The target was the surface antigen BspA-like protein from Brachyspira, possibly a single domain of it.

Target sequence: MEGISALTTVLLPPIQQITAGFFKDCTSLVNVKIPSSIIKINDNSFENCTSLKNIEYLGTSPNALTASPFTSVSPTDLYLPNAASNPNDNRWDNFLGVSWTSIHYGNSITY

Starting minibinder: SRRRRLLRRVDEFLAYADREAEELDGSPSTERLIIKLYDNFVEEVEEEDRELARELRGGKEDLRRRIRAIRRRAAQ

Here is the predicted structure of the unmutated complex.
Amino acid sequence: MEGISALTTVLLPPIQQITAGFFKDCTSLVNVKIPSSIIKINDNSFENCTSLKNIEYLGTSPNALTASPFTSVSPTDLYLPNAASNPNDNRWDNFLGVSWTSIHYGNSITY
Amino acid sequence: SRRRRLLRRVDEFLAYADREAEELDGSPSTERLIIKLYDNFVEEVEEEDRELARELRGGKEDLRRRIRAIRRRAAQ
């Protein structure tokens, strides 16, 4: 999407899915904030988002969204403002198919 | 009801659009993003209520005009 390729941060509205190729070639995109209403992310939605780093998810359960949309990109930081760390529960560790470098429980992305 | 739930989602989308456009001064890239998200949202509505989806498609130009008005005000 040429017209949105300059965006660095996207806050998604309360939609239920991110459609195929929606952010394809958004090479400046660094931050994406995903509302709890999202139940599906198409695998190629973030194709070639080469700067993508931070994902914020407003949901409270990693089972509410079981997509693996980042097969061609490698975000590193997961922000979970509405979830707390639980040493007996590692379900967030591979959320969205990513081995997160850092998970920021109880925190939003800071700019 | 289904229609009432969908209308609440419409209101939430439009509130989102106003906030994002105001935050980003209605920039052309913000306008394109919001319109693309609107098309995506209308397709979700169409799966449940074709008449409402048709009305929403008819409202796309009004949404575009709202964002452009924000841009004009930000430029003053």

Every structure and binding outcome described here was predicted by computation, and none was measured.

The first variant carried R9E, in helix 1 of the binder, where Arg9 had rested against the target's Gln16. Binding was evaluated for R9E, which hurt it in the prediction. Glu9 only grazed Gln16, and the binder's Glu44 lost contact with target Ile15. The shorter side chain may have lacked the reach, or its negative charge may have disturbed nearby Glu44. The starting design remained the template.

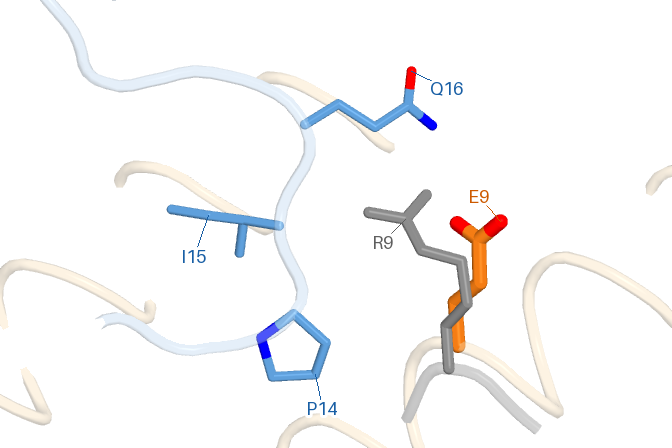
R9E beside target Pro14, Ile15 and Gln16, with the old side chain in gray, the new one in orange and the target's residues in blue. Dashes in these pictures mark polar contacts in a single prediction; some don't hold up in repeat predictions, and the text doesn't count them.

K36E reversed a charge in helix 2, where Lys36 lay against the target's Met1 and Phe22. The thing to know about K36E was that it left the predicted interaction essentially alone. Glu36 kept the same partners, and the binder's Arg32 picked up Met1. These contacts probably relied on the hydrocarbon stem that lysine and glutamate share. The substitution was not kept.

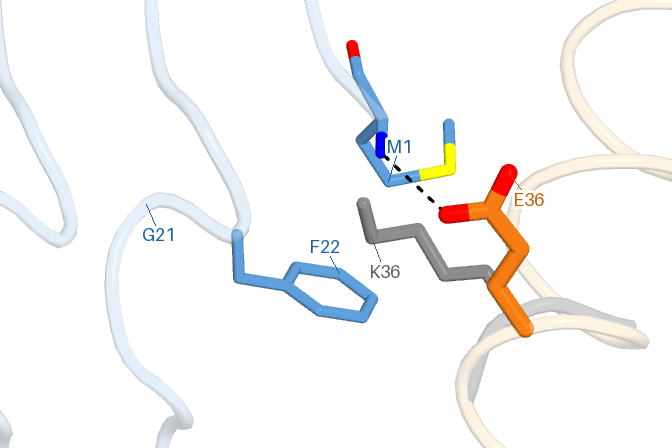
K36E with target Met1, Gly21 and Phe22.

S29Q lengthened Ser29, a helix 2 residue that touched the target's Leu7. Judged against the template, the variant's modelled hold on the target was neither firmer nor looser. Gln29 still met Leu7 and found no new partner, so the added length apparently offered little. Ser29 stayed.

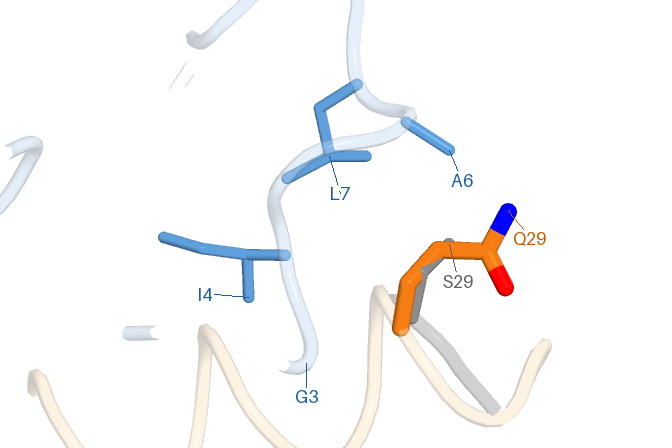
S29Q with target Gly3, Ile4, Ala6 and Leu7.

L37F placed an aromatic ring in helix 2, where Leu37 had contacted the target's Pro13 and Phe22. With L37F made, predicted recognition of the target improved. Phe37 kept both partners and reached target Val10, Leu12, Ile15 and Phe23. The binder's Phe13 also gained Ile15 and its Tyr16 gained Pro14, while Ser29 lost Leu7 and Leu33 lost Val10. The larger ring seemed to fill a hydrophobic hollow that leucine had only partly occupied. This variant became the template.

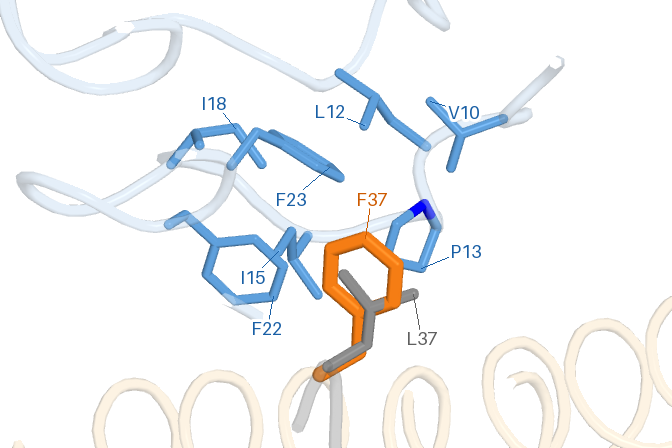
L37F among target Val10, Leu12, Pro13, Ile15, Ile18, Phe22 and Phe23.

F13E introduced an acid in helix 1, where Phe13 covered the target's Pro13 and Ile15. Logged F13E. Predicted affinity for the target: much worse. Glu13 merely skimmed target Pro13, Pro14 and Ile15, and the binder's Leu33 traded Phe22 for Val10. A carboxylate is costly to strip of water, and it was probably a poor replacement for a ring on this nonpolar surface. Phe13 was retained.

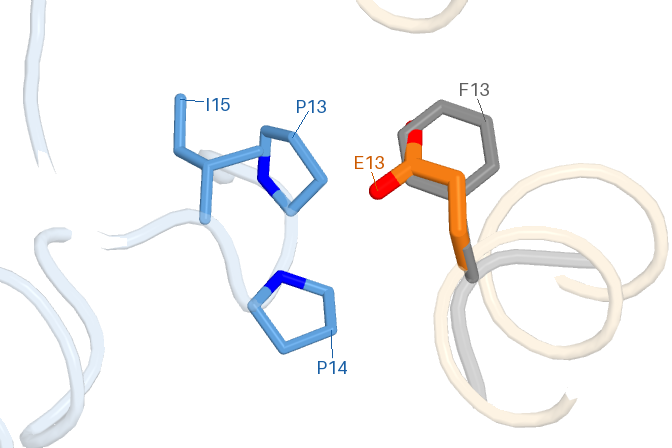
F13E with target Pro13, Pro14 and Ile15.

F13M exchanged the same ring, with its contacts to target Pro13 and Ile15, for a flexible hydrophobic chain. On evaluation, F13M hurt computed binding. Met13 held Pro13 but let go of Ile15. Hydrophobicity alone was apparently insufficient, and the breadth of the ring may have been needed to span both residues. The template was unchanged.

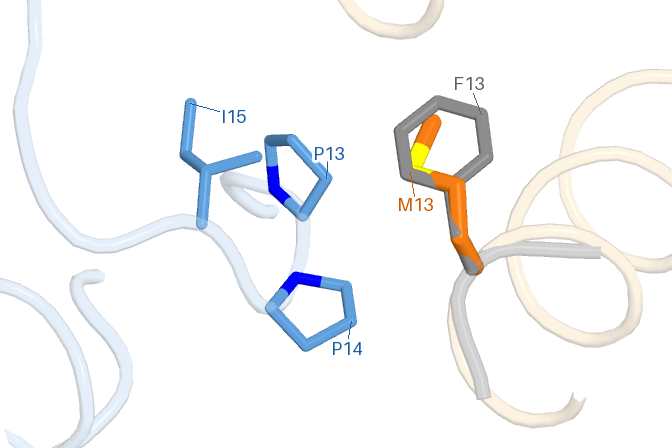
F13M with target Pro13, Pro14 and Ile15.

Y16Q altered Tyr16 in helix 1, which lay along the target's Leu11, Leu12, Pro13 and Pro14 and hydrogen-bonded to the Leu11 backbone. The substitution greatly weakened the predicted interaction. Gln16 of the binder hydrogen-bonded to the backbones of both Leu11 and Leu12, but its close packing shrank to Leu11 and Pro13, and the binder's Leu33 lost Phe22. The added hydrogen bond seemingly could not repay the loss of aromatic surface. Tyr16 stayed.

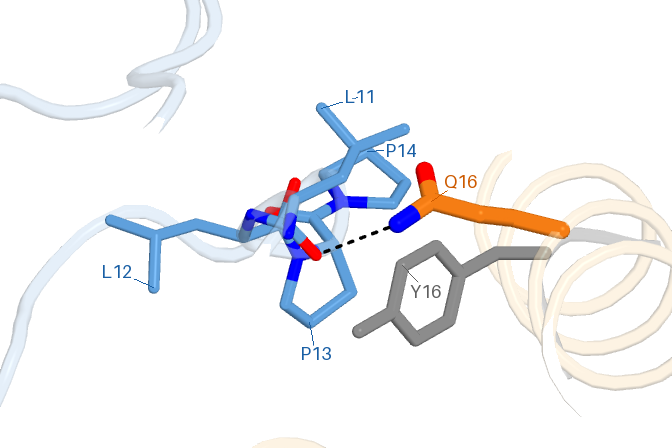
Y16Q with target Leu11, Leu12, Pro13 and Pro14.

E23R changed Glu23, a helix 1 residue with no lasting contact with the target. Compared with the template, the variant's modelled hold was firmer. Arg23 donated a hydrogen bond to the backbone of Thr9, in a strand of the target. Arginine is long and can donate to a backbone carbonyl, which glutamate cannot, and this may explain the gain. The template now carried L37F/E23R.

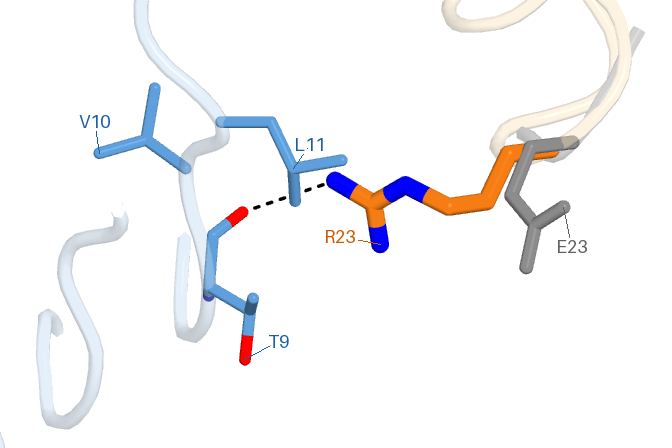
E23R with target Thr9, Val10 and Leu11.

E12Y put a ring in place of Glu12, which sat in helix 1 and just brushed the target's Pro14. Once E12Y was made, predicted recognition deteriorated. Tyr12 did settle against Pro14, as aromatic rings often do against proline, so the contacts did not explain the decline. The substitution was dropped.

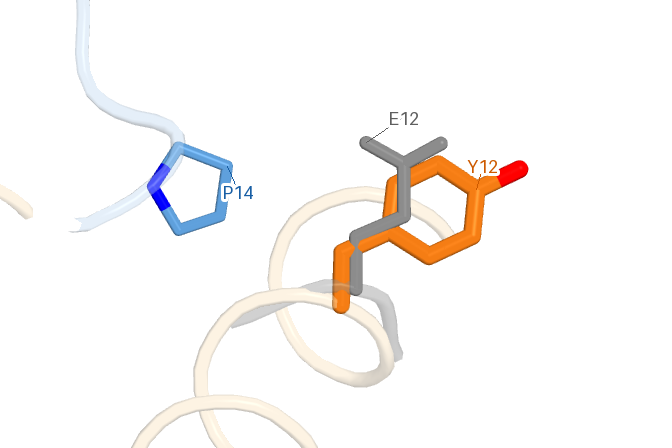
E12Y with target Pro14.

F13L tested a branched aliphatic side chain where the binder's Phe13 spanned target Pro13 and Ile15. Logged F13L. Expected affinity: sharply worsened. Leu13 retained only Pro13. Elsewhere, the binder's Lys36 and Asn40 gained hydrogen bonds to the backbones of target Phe22 and Gln17, respectively, while Arg23 lost its bond to Thr9 and Leu33 lost Met1. Like glutamate and methionine, leucine failed to engage Ile15 closely, again suggesting a need for the broad ring. Phe13 was kept.

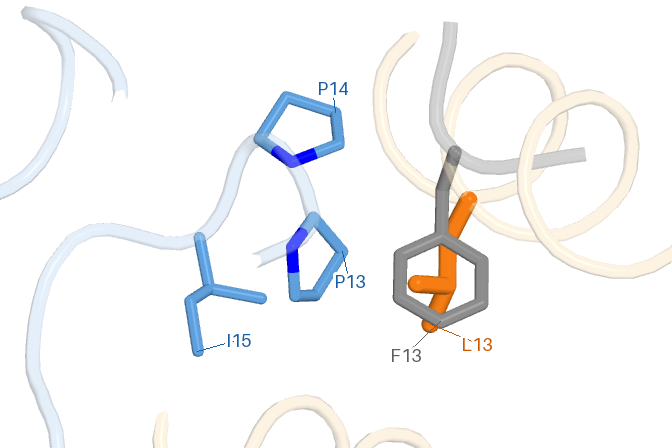
F13L with target Pro13, Pro14 and Ile15.

N40L replaced Asn40 in helix 2. In the starting design this residue had hydrogen-bonded to the target's Thr19 and the Gln17 backbone, but in the current template it only grazed Thr19 and Phe22. Binding was evaluated for N40L, which helped it in the prediction. Leu40 nestled against target Ile15, Ile18, Thr19 and Phe22. The binder's Glu20 gained Leu11, while Phe37 gave up Ile15. A loosely engaged amide had become a nonpolar side chain of similar size, which likely suited these mostly hydrophobic neighbours. The template became L37F/E23R/N40L.

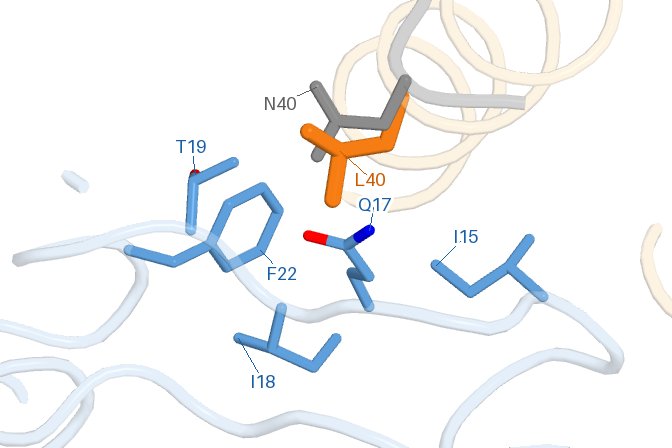
N40L with target Ile15, Gln17, Ile18, Thr19 and Phe22.

Y16T shortened the binder's Tyr16, which ran along target Leu11 to Pro14 and bonded to the Leu11 backbone. The thing to note about Y16T was that it severely weakened the computed interaction. Thr16 touched only Pro13 and Pro14, without the hydrogen bond, and target Ile15 passed from the binder's Leu40 back to Phe37. Threonine offered a hydroxyl but presumably too little reach. Together with Y16Q, this suggested that a polar group could not stand in for the whole tyrosine. The variant was set aside.

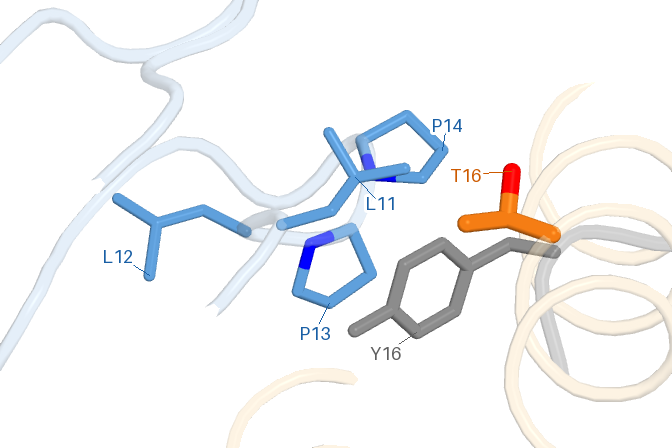
Y16T with target Leu11, Leu12, Pro13 and Pro14.

E44H changed Glu44 in helix 2, which lay against the target's Ile15 and Gln16 and hydrogen-bonded to the backbones of Gln16 and Gln17. Judged against the template, the variant's predicted hold was far looser. His44 touched Gln17 alone and made no such bonds. A carboxylate can accept hydrogen bonds from neighbouring backbone NH groups in a loop, an arrangement the imidazole probably could not match. Glu44 was retained.

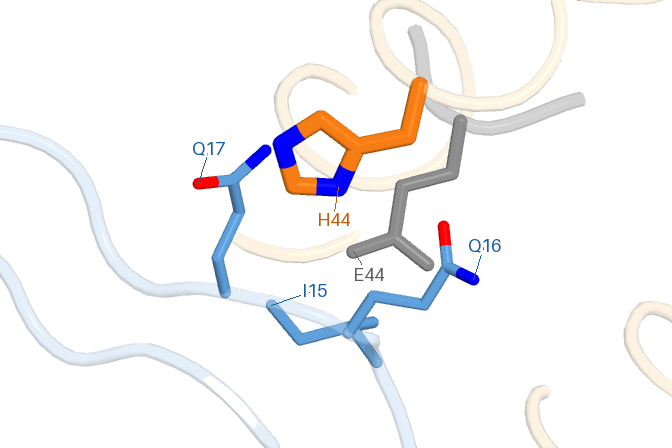
E44H with target Ile15, Gln16 and Gln17.

S29A removed the hydroxyl from the binder's Ser29, by now only in faint contact with target Gly3, Ile4 and Leu7. With S29A made, modelled recognition continued much as before. Ala29 rested against Gly3. Since neither glutamine nor alanine had made a clear difference, this position appeared to be a tolerant edge of the interface. The template stayed as it was.

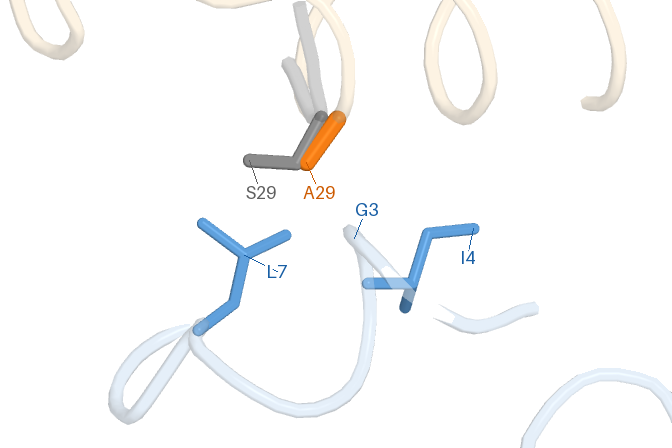
S29A with target Gly3, Ile4 and Leu7.

L40F enlarged the binder's Leu40, which sat among target Ile15, Ile18, Thr19 and Phe22. Logged L40F. Predicted affinity: greatly worsened. Phe40 kept Thr19 and Phe22 but lost both isoleucines, and the binder's Leu33 lost Leu7. The ring was probably too bulky or too flat for the space that leucine fitted, so the enlargement that had helped at position 37 did not transfer here. Leu40 stayed.

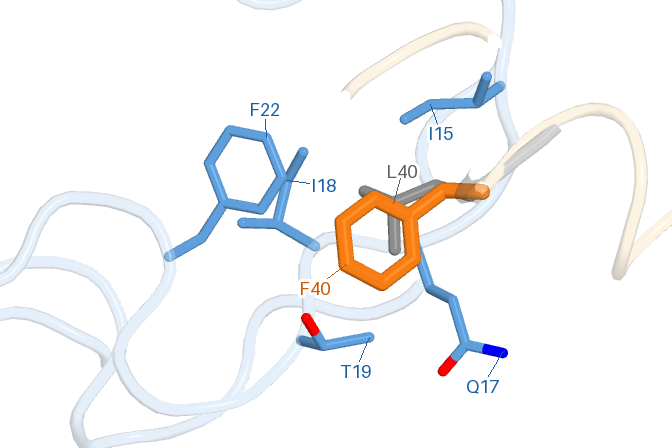
L40F with target Ile15, Gln17, Ile18, Thr19 and Phe22.

R32H altered Arg32 in helix 2, which leaned on the target's Gly3. When evaluated, R32H neither helped nor hurt computed binding. His32 touched target Ile4 instead, and the binder's Ser29 took up Gly3. Contacts near the start of the target chain seemed interchangeable, with little need for arginine's length or charge. The substitution was not carried forward.

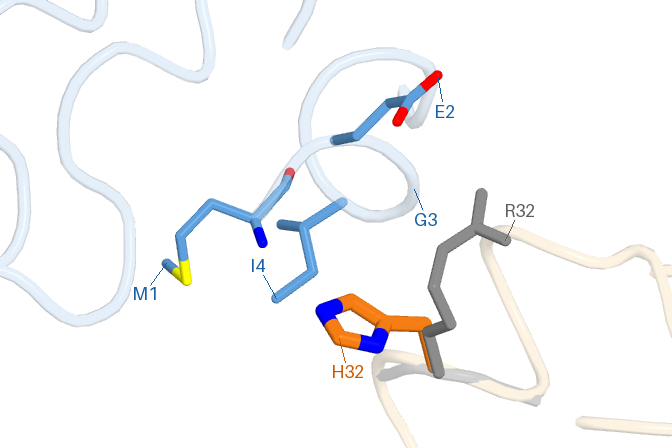
R32H with target Met1, Glu2, Gly3 and Ile4.

E44S put a short polar side chain in place of the binder's Glu44, which contacted target Ile15 and Gln16 and bonded to the Gln16 and Gln17 backbone. E44S drastically weakened the predicted interaction. Ser44 made no persistent contact with the target. As with histidine, the backbone hydrogen bonds disappeared, suggesting that the loop needed both the reach and the carboxylate of glutamate. The template was unchanged.

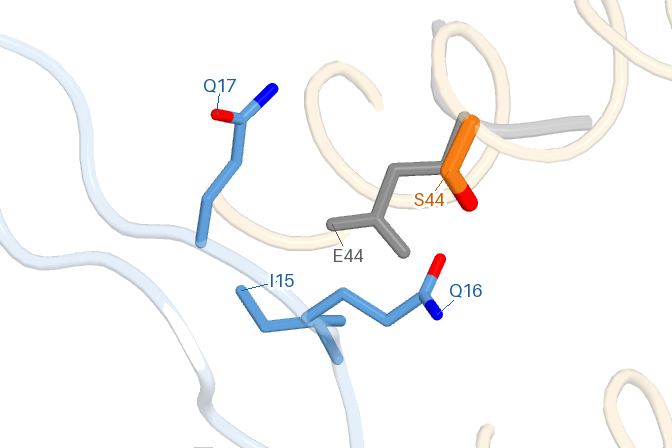
E44S with target Ile15, Gln16 and Gln17.

L33F enlarged Leu33 in helix 2, which touched the target's Met1, Leu7, Val10 and Phe22. Set against the template, the variant's modelled hold was looser. Phe33 kept Leu7 and Phe22 and reached Phe23, but gave up Met1 and Val10. The rigid ring apparently fitted this uneven patch less well than branched leucine. Leu33 was retained.

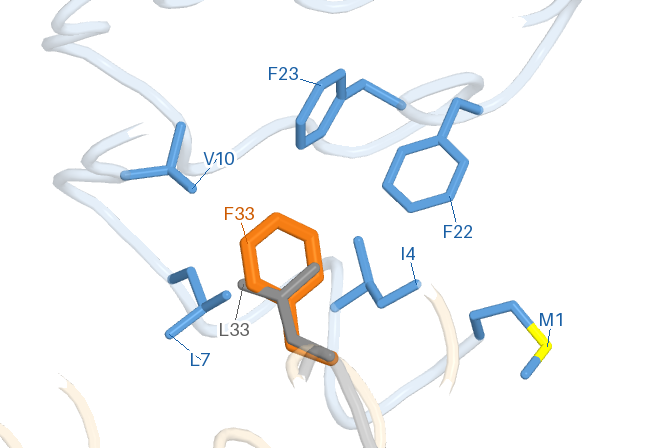
L33F with target Met1, Ile4, Leu7, Val10, Phe22 and Phe23.

The best design overall was L37F/E23R/N40L, which was predicted to bind far better than the starting design and had a confidently modelled interface.

Final sequence: SRRRRLLRRVDEFLAYADREAERLDGSPSTERLIIKFYDLFVEEVEEEDRELARELRGGKEDLRRRIRAIRRRAAQ

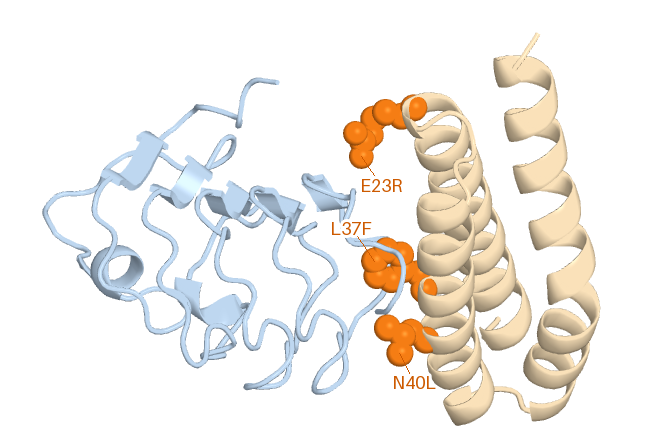
The whole final complex, with the target in pale blue, the binder in pale orange and the side chains that differ from the start as orange spheres.

The predictions favored a binder that covered the target's hydrophobic, mostly loop surface with side chains matched to each site. On helix 2, that meant an aromatic Phe37 against target Val10, Leu12, Pro13, Phe22 and Phe23, flanked by leucines at 33 and 40. Phe41, which touched target Ile15, was never varied. On helix 1, they favored Phe13 across target Pro13 and Ile15, and Tyr16 along Leu11 to Pro14, combining a ring with a backbone hydrogen bond.

The main polar anchor was the binder's Glu44, bonded to the backbone of target Gln16 and Gln17. Arginine was preferred to glutamate at binder positions 9 and 23, although the bond from Arg23 to target Thr9 was not among the steady contacts of the final model. Binder positions 29, 32 and 36 tolerated the substitutions tried. The predictions argued against removing the rings at 13 and 16, replacing the carboxylate at 44, enlarging the leucines at 33 and 40 to phenylalanine, or placing tyrosine at 12, where a new contact came with poorer computed binding.